# A nanobody against a rotifer ubiquitin-like protein

Our target was a ubiquitin-like domain-containing protein from Brachionus, or possibly one domain of it: MKITIRRDDNEMEATYEVNENELTILDLKDMIAKNNFGPIIEEQRLEFSNKRLKNSHFLSYYQIKDKSVLILKLQSASTSSSNTSTPSASDDDYDIDDDQLQDARN

Our starting binder was this nanobody: QVQLVESGGGLVQAGGSLRLSCAASGRTSTLKLVGWFRQAQGKEREFVATIDWIDRIEYYTNSVKGRFTISRDDATNTVYLQMNSLKPEDTAIYYCAAIPKGTDYEINSAAYYYYWGQGTQVTVSS

Modelled complex:
């Protein structure tokens, strides 16, 4: 299927041919960085339908379909949501490992 | 080592369509990106669209999204720019340009494009 990545910070779009069941969000971020369309993985935030996309999921998890448009936002490596001290997990996603995996090791 | 030859420019009314062609010859297997820049009179050359020669990822500037489509024909080593819903502000000289493999580059910066065609005029009348 073809998807579009739109950079929120400039005037550019990129169109990718992908298999939504075999490409994770992390894989997509890696392609964006390696093709010089965006910054290093840890500075990328991908959104679809106003939701942040987590690195460990396949595109199909988010029901991304042919001709879907994803938004690429730039973030610093220390963005605020990972710094929130919350004694309860009710307001935050209990699985915040994606935030802790902002390191572009992959 | 690579030559780029544009064709398909001309005069068209607003709302109309044109298809530009860029025929690449020579050592075309050494190319990474092939695409289009345009220059309106009195303006700097600006990025329009480019395509990765191998994996076919297409890149567009925001002002042409949904109206222009870039593609490549493998059999003829030709890159096309299909321009639909043309506006007077699309009036410019359109240049084909290419980046070779193995160089540092920015996708939307003319300074990194090594090979250039001579340009083809597109004029959109109101």
């Amino acid at each position: 299927m073809k998807i579009t990545i739109r950079r929120d910070d400039n005037e550019m779009e990129a169109t990718y041919e992908v298999n939504e069941n075999e490409l994770t969000i992390l894989d997509l971020k890696d392609m964006i960085a390696k093709n010089n369309f965006g910054p290093i993985i840890e500075e990328q935030r991908l959104e679809f339908s106003n939701k942040r996309l987590k690195n460990s999921h396949f595109l199909s998890y988010y029901q991304i379909k042919d001709k879907s448009v994803l938004i690429l936002k730039l973030q610093s490596a220390s963005t605020s949501s990972s710094n929130t001290s919350t004694p309860s997990a009710s307001d935050d996603d209990y699985d915040i490992d994606d935030d802790q995996l902002q390191d572009a090791r992959n | 080592q690579v030559q780029l030859v544009e064709s398909g420019g001309g005069l068209v009314q607003a709302g109309g369509s044109l298809r530009l062609s860029c025929a690449a010859s020579g050592r075309t297997s050494t190319l990474k990106l092939v695409g289009w820049f345009r220059q309106a009179q009195g303006k700097e050359r600006e990025f329009v669209a480019t395509i990765d020669w191998i994996d076919r990822i297409e890149y567009y500037t925001n002002s042409v999204k949904g109206r222009f489509t870039i593609s490549r024909d493998d059999a003829t080593n030709t890159v096309y720019l299909q321009m639909n819903s043309l506006k007077p502000e699309d009036t410019a000289i359109y240049y084909c340009a290419a980046i070779p493999k193995g160089t540092d580059y920015e996708i939307n910066s003319a300074a990194y494009y090594y090979y250039w065609g001579q340009g083809t005029q597109v004029t959109v009348s109101s």

Nobody measured binding here; every structure and outcome came from computational prediction. Numbering is sequential along each chain, with no antibody scheme applied.

The site centred on a target strand running from Glu11 to Tyr16, beside a loop carrying Asn35, Asn36 and Phe37. The binder's Glu58 and Tyr60 formed backbone hydrogen bonds with that strand, while CDR3 reached the loop and the target's Met12. At each step, a script edited the best design so far, the incumbent. Every edited residue belonged to the binder, and its contact partners to the target.

## Between the strand and the loop

Step one put arginine in place of Lys32, threonine in place of Asp55, phenylalanine in place of Ile57 and histidine in place of Tyr105. Lys32 and Asp55 had grazed Asn35, Ile57 had rested on Tyr16, and Tyr105 had met Asn36 through packing and a backbone hydrogen bond. These edits yielded a binder predicted to grip far less firmly than the incumbent. No reliable pose emerged, and no single edit could be blamed.

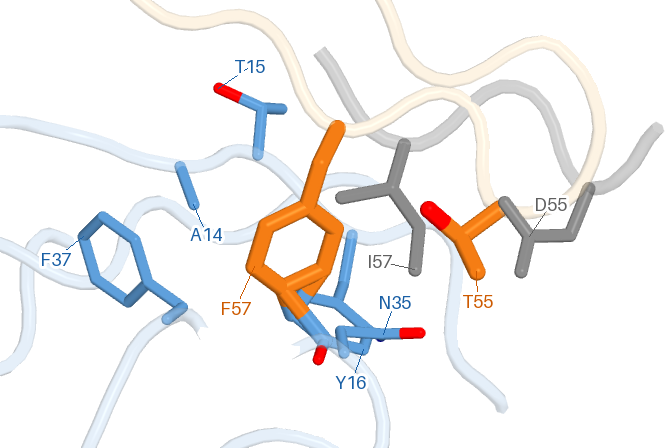
Phenylalanine in place of Ile57 and threonine in place of Asp55, near Tyr16 and Asn35, with old side chains gray, new ones orange and target residues blue. The close-ups each come from a single predicted structure, whose polar contacts are dashed; the text follows the consensus of the predictions, so the two can differ.

Step two tried isoleucine in place of Thr28, arginine in place of Ile54, tyrosine in place of Asp55 and proline in place of Ile57. The first two had lacked steady contacts; the others had brushed Asn35 and packed against Tyr16, respectively. Under these edits, predicted affinity moved sharply downward. The placement became uncertain, leaving no contacts to interpret.

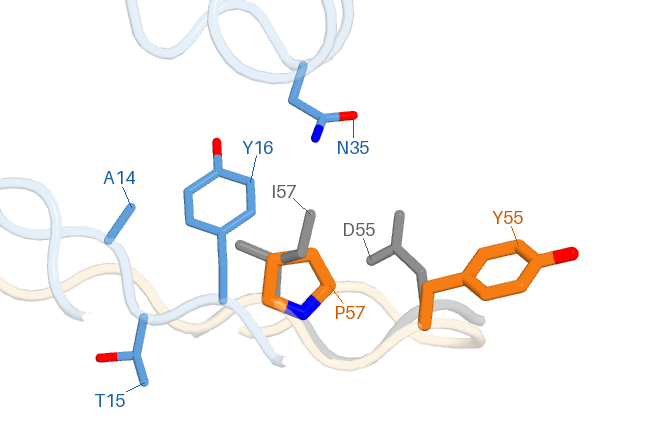
Tyrosine in place of Asp55 and proline in place of Ile57, overlaid on the incumbent's pose near Tyr16 and Asn35.

## CDR3 beside Met12 and Phe37

Step three was valine in place of Ile107, which had nestled against Met12 and Phe37. The computed effect was strongly unfavorable for binding, and the complex lost its defined pose. Valine is just one carbon smaller, so I would infer that this greasy patch needed the longer side chain's reach.

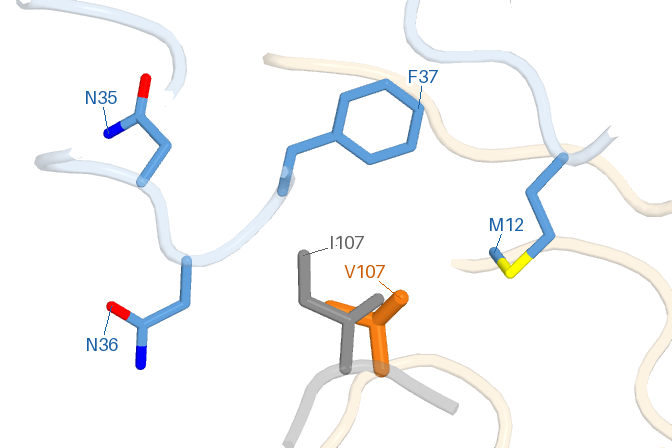
Valine in place of Ile107, beside the target's Met12 and Phe37.

Step four combined serine in place of Tyr105, the partner of Asn36, with arginine in place of Ile107, the partner of Met12 and Phe37. By prediction, this was likely a much poorer binder than the incumbent. It found no convincing position. Losing an aromatic ring or pushing charge into a hydrophobic patch could each have been responsible.

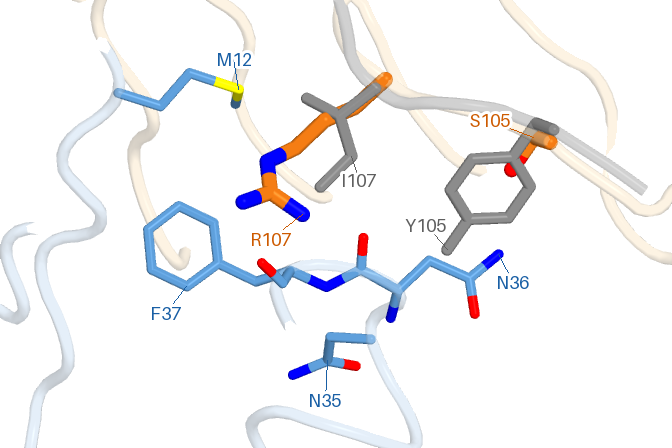
Arginine in place of Ile107 and serine in place of Tyr105, overlaid on the incumbent's pose near Met12, Asn36 and Phe37.

## CDR2 along the strand

Step five brought tyrosine in place of Lys32, tryptophan in place of Ile57, leucine in place of Tyr59 and valine in place of Asn108. The old residues had, in order, skimmed Asn35, leaned on Tyr16, covered Ala14 and Phe37, and touched Met12. Honestly, the modelled mutant looked like a big step backward. With no dependable pose, the cause stayed hidden.

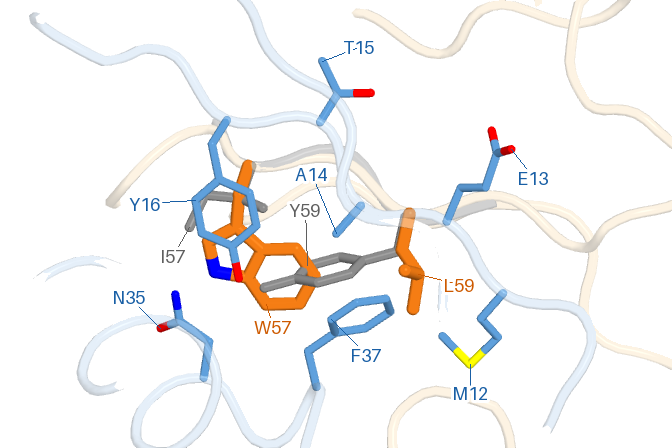
Leucine in place of Tyr59 and tryptophan in place of Ile57, overlaid on the incumbent's pose near Ala14, Tyr16 and Phe37.

Step six was leucine in place of Glu58, which had formed a salt bridge with Lys2 and a backbone hydrogen bond with Thr15. The predicted effect on the binder's hold? Looser. Leucine kept the backbone bond and packed against Thr15, and Ile57 picked up Asn35, but the salt bridge was gone. The added packing apparently could not replace that charge pair.

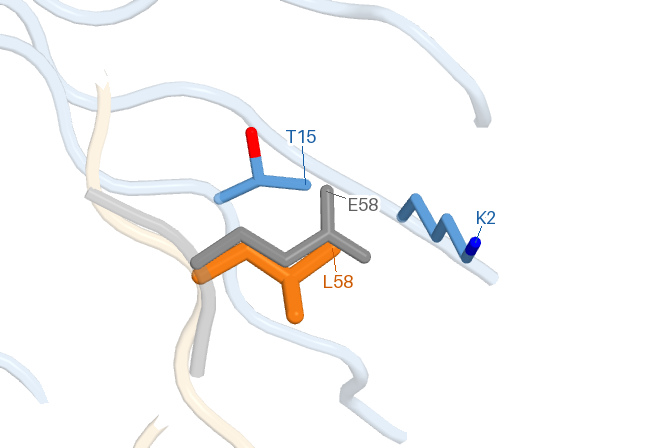
Leucine in place of Glu58, beside the target's Lys2 and Thr15.

Step seven tested only proline in place of Ile57, the residue against Tyr16. It yielded a binder expected to grip much less firmly than the incumbent, with no trustworthy pose. Proline restricts the backbone, and perhaps this version of CDR2 could not accommodate it so near the strand pairing.

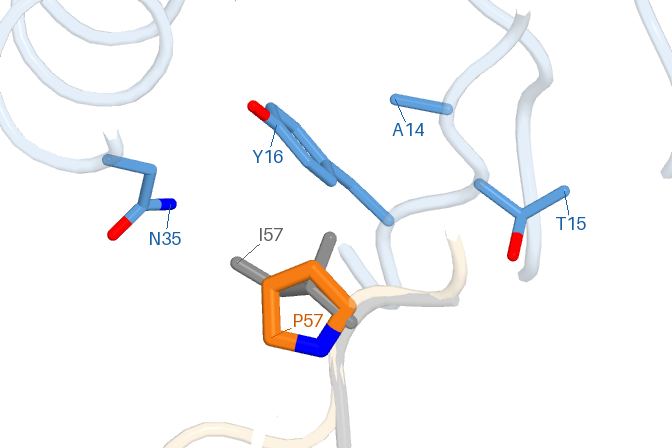
Proline in place of Ile57, near the target's Thr15 and Tyr16.

## Around Phe37

Step eight introduced arginine in place of both Tyr59 and Ile107. These had flanked Phe37, also touching Ala14 and Met12, respectively. Under this pair, computed affinity fell steeply and no stable placement appeared. Positive charges were plausibly a poor match for such a nonpolar surface.

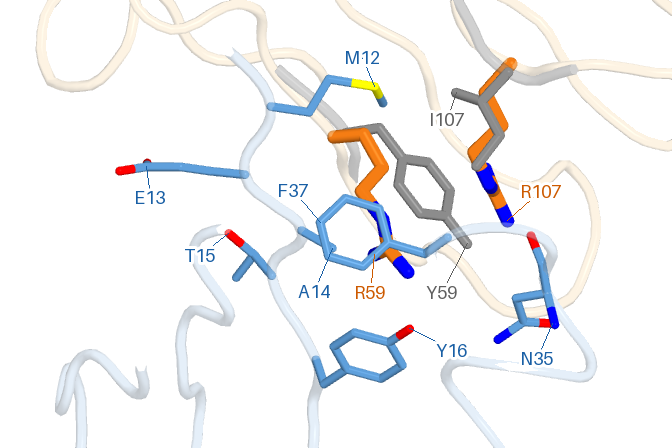
Arginine in place of Tyr59 and Ile107, overlaid on the incumbent's pose near Met12, Ala14 and Phe37.

Step nine paired proline in place of Ile57, Tyr16's neighbour, with valine in place of Ile99, a CDR3 residue without a lasting target contact. The predicted effect was heavily unfavorable for binding. The pose remained unresolved, so valine had evidently not rescued the proline.

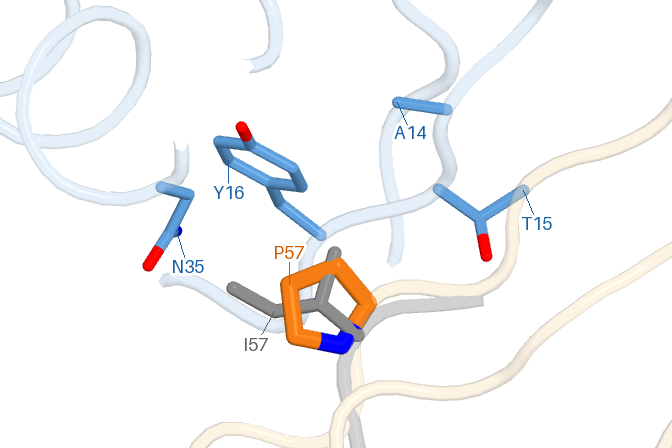
Proline in place of Ile57, with the target's Ala14, Thr15, Tyr16 and Asn35.

Step ten used asparagine in place of Asp55, aspartate in place of Ile57, leucine in place of Glu58 and leucine in place of Ile107. The originals had grazed Asn35, packed on Tyr16, engaged Lys2 and Thr15, and lain against Met12 and Phe37, respectively. The model made this a likely far poorer binder than the incumbent, without a credible pose. Leu58 had already hurt alone, and a carboxylate beside Tyr16 may have added to the damage.

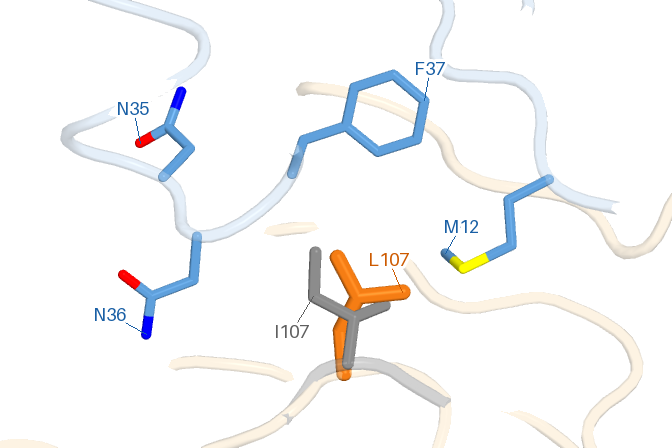
Leucine in place of Ile107, overlaid on the incumbent's pose near Met12 and Phe37.

Step eleven put histidine in place of Tyr59, which had covered Ala14 and Phe37, and tyrosine in place of Asn108, which had touched Met12. Frankly, the prediction looked like a major setback. No clear pose survived. Histidine's smaller, more polar ring may have packed poorly, though the two edits could not be separated.

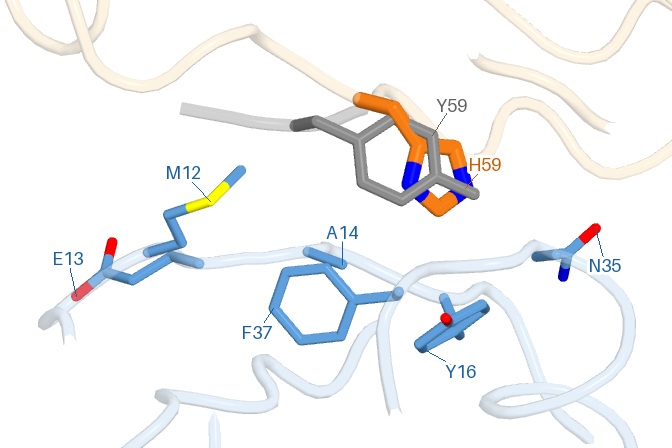
Histidine in place of Tyr59, near the target's Ala14 and Phe37.

Step twelve placed tryptophan at two positions: in place of Asp55, at the fringe of Asn35, and in place of Asn108, against Met12. The computed effect on the hold? Tighter, and both edits were carried forward.

Trp108 spread across Arg7, Met12 and Phe37, while Trp55 still only skimmed Asn35. Lys32 gained a hydrogen bond to Asn35 and Ile57 packed against it, although Ile107 let go of Met12. A broad ring covering the hydrophobic patch is an attractive explanation, but neither edit was tested alone.

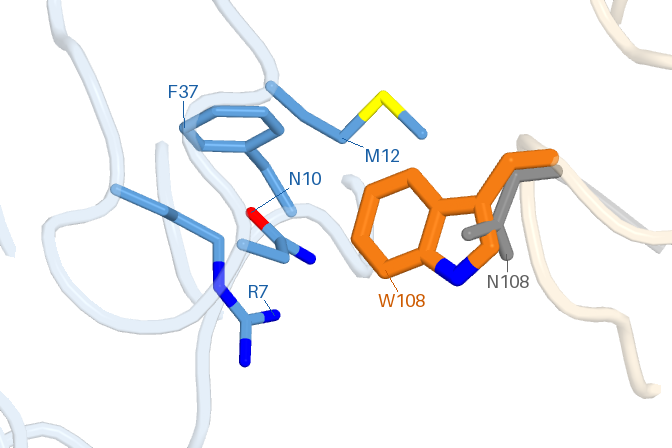
Tryptophan in place of Asn108, near the target's Arg7, Met12 and Phe37.

## Tyr16 and the asparagine loop

Step thirteen tried methionine in place of Ile57, now against Tyr16 and Asn35, and arginine in place of Tyr105, still packed and backbone-bonded to Asn36. This yielded a binder predicted to grip far more weakly than the new incumbent. No firm pose was found. Both replacements are flexible chains, which may have supported the interface less well.

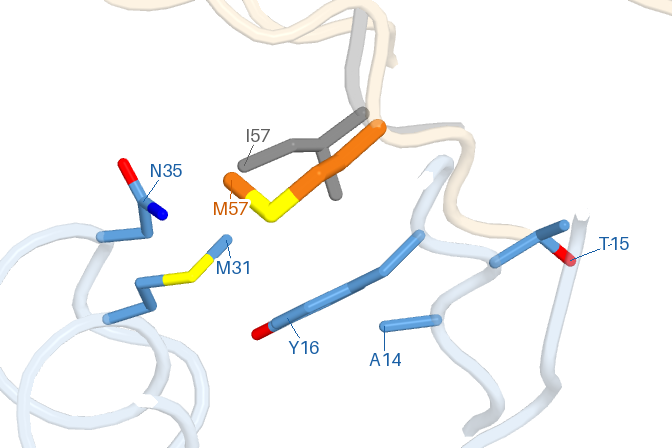
Methionine in place of Ile57, near the target's Tyr16, Met31 and Asn35.

Step fourteen was leucine in place of Trp55, which had scarcely reached Asn35. Under this edit, predicted affinity moved upward, and the variant became the incumbent. Leucine made equally little contact, while Ile107 gained packing on Asn36. These contacts do not really explain the improvement, but the large ring at 55 had been dispensable in this setting.

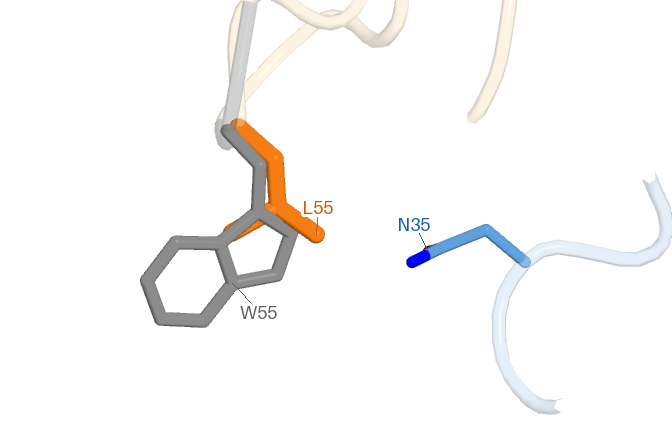
Leucine in place of Trp55, beside the target's Asn35.

Step fifteen brought phenylalanine in place of Ser29, tyrosine in place of Leu55, proline in place of Ile57 and asparagine in place of Trp108. Ser29 had made no steady contact, Leu55 had grazed Asn35, Ile57 had touched Tyr16 and Asn35, and Trp108 had covered Arg7, Met12 and Phe37. The modelled effect was severely unfavorable for binding, leaving the pose undetermined. Removing Trp108's broad surface was one suspect, and the proline another.

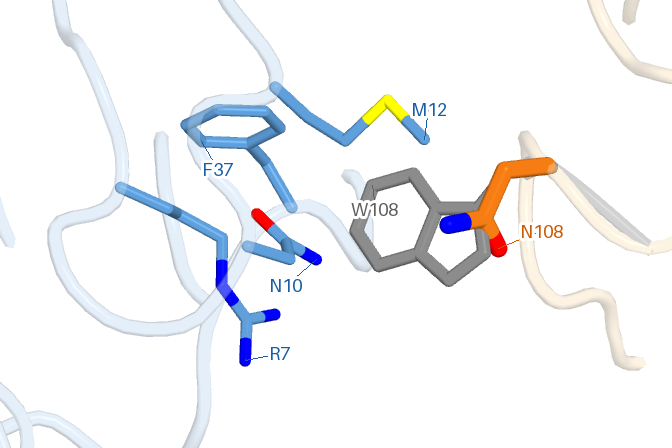
Asparagine in place of Trp108, overlaid on the incumbent's pose near Arg7, Met12 and Phe37.

Step sixteen combined tryptophan in place of Leu55, proline in place of Ile57, phenylalanine in place of Tyr105 and leucine in place of Ile107. Leu55 had brushed Asn35, Ile57 had packed on Tyr16 and Asn35, Tyr105 had held Asn36, and Ile107 had touched Asn36 and Phe37. By prediction, this was likely a better binder than the incumbent, and all four edits were kept.

Trp55 now lay against Tyr16, Met31 and Lys34, with Pro57 also on Tyr16. Phe105 packed on Asn35 and retained the backbone bond to Asn36, while Leu107 kept Phe37. The binder's Asp52 and Tyr59 gained hydrogen bonds to Asn35, and its Asp104 gained one to Asn36. Trp108 lost Arg7, and the binder's Thr61 lost Met12.

Why did proline work here? Perhaps its compact ring, or the backbone shape it imposed, let Trp55 settle onto the target. That remained an inference, since four edits arrived together.

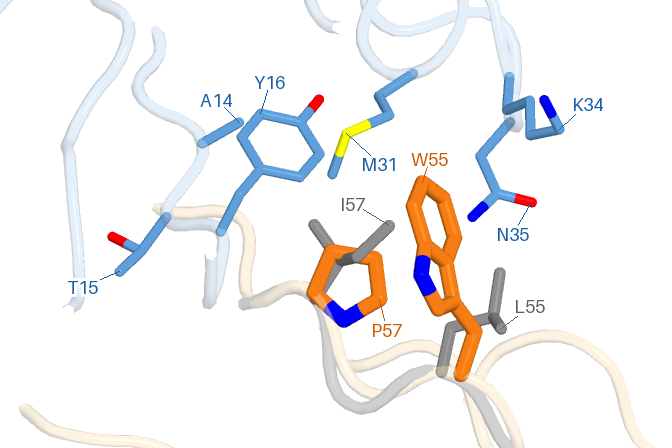
Proline in place of Ile57 and tryptophan in place of Leu55, near the target's Tyr16, Met31 and Lys34.

## The whole interface

That variant was the overall best, with a confidently modelled interface and predicted binding far stronger than at the start. It carried Trp55, Pro57, Phe105, Leu107 and Trp108: QVQLVESGGGLVQAGGSLRLSCAASGRTSTLKLVGWFRQAQGKEREFVATIDWIWRPEYYTNSVKGRFTISRDDATNTVYLQMNSLKPEDTAIYYCAAIPKGTDFELWSAAYYYYWGQGTQVTVSS

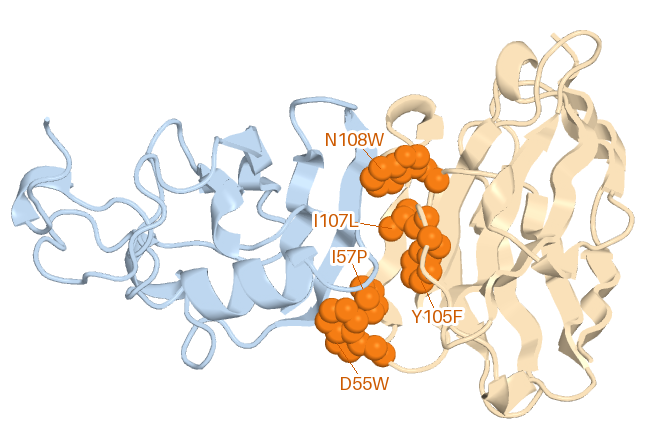
The final complex, with the target pale blue, the binder pale orange and side chains differing from the start as orange spheres.

So what did this target want? Along its strand, the predictions favored backbone pairing through binder positions 58 and 60, with glutamate at 58 to meet Lys2. The binder's framework contributed throughout, with Phe47 on Met12, Asn62 on Glu11 and Lys65 salt-bridged to Glu13.

Over the target's Met12 and Phe37, they favored substantial hydrophobic side chains: tyrosine at 59, isoleucine or leucine at 107, and tryptophan at 108. Around its Asn35 and Asn36, the best model used an aromatic ring at 105 and hydrogen bonds from Lys32, Asp52, Tyr59 and Asp104. By its Tyr16 and Met31, tryptophan at 55 packed well in the company of Pro57.

The predictions argued against shortening 107 to valine, giving up the acid at 58, or introducing proline at 57 alone. Arginine near Phe37 and replacements for Tyr59 also fared badly, though only ever in combinations. Above all, they favored judging positions 55 and 57 in context, because residues that were costly in one design belonged to the best one.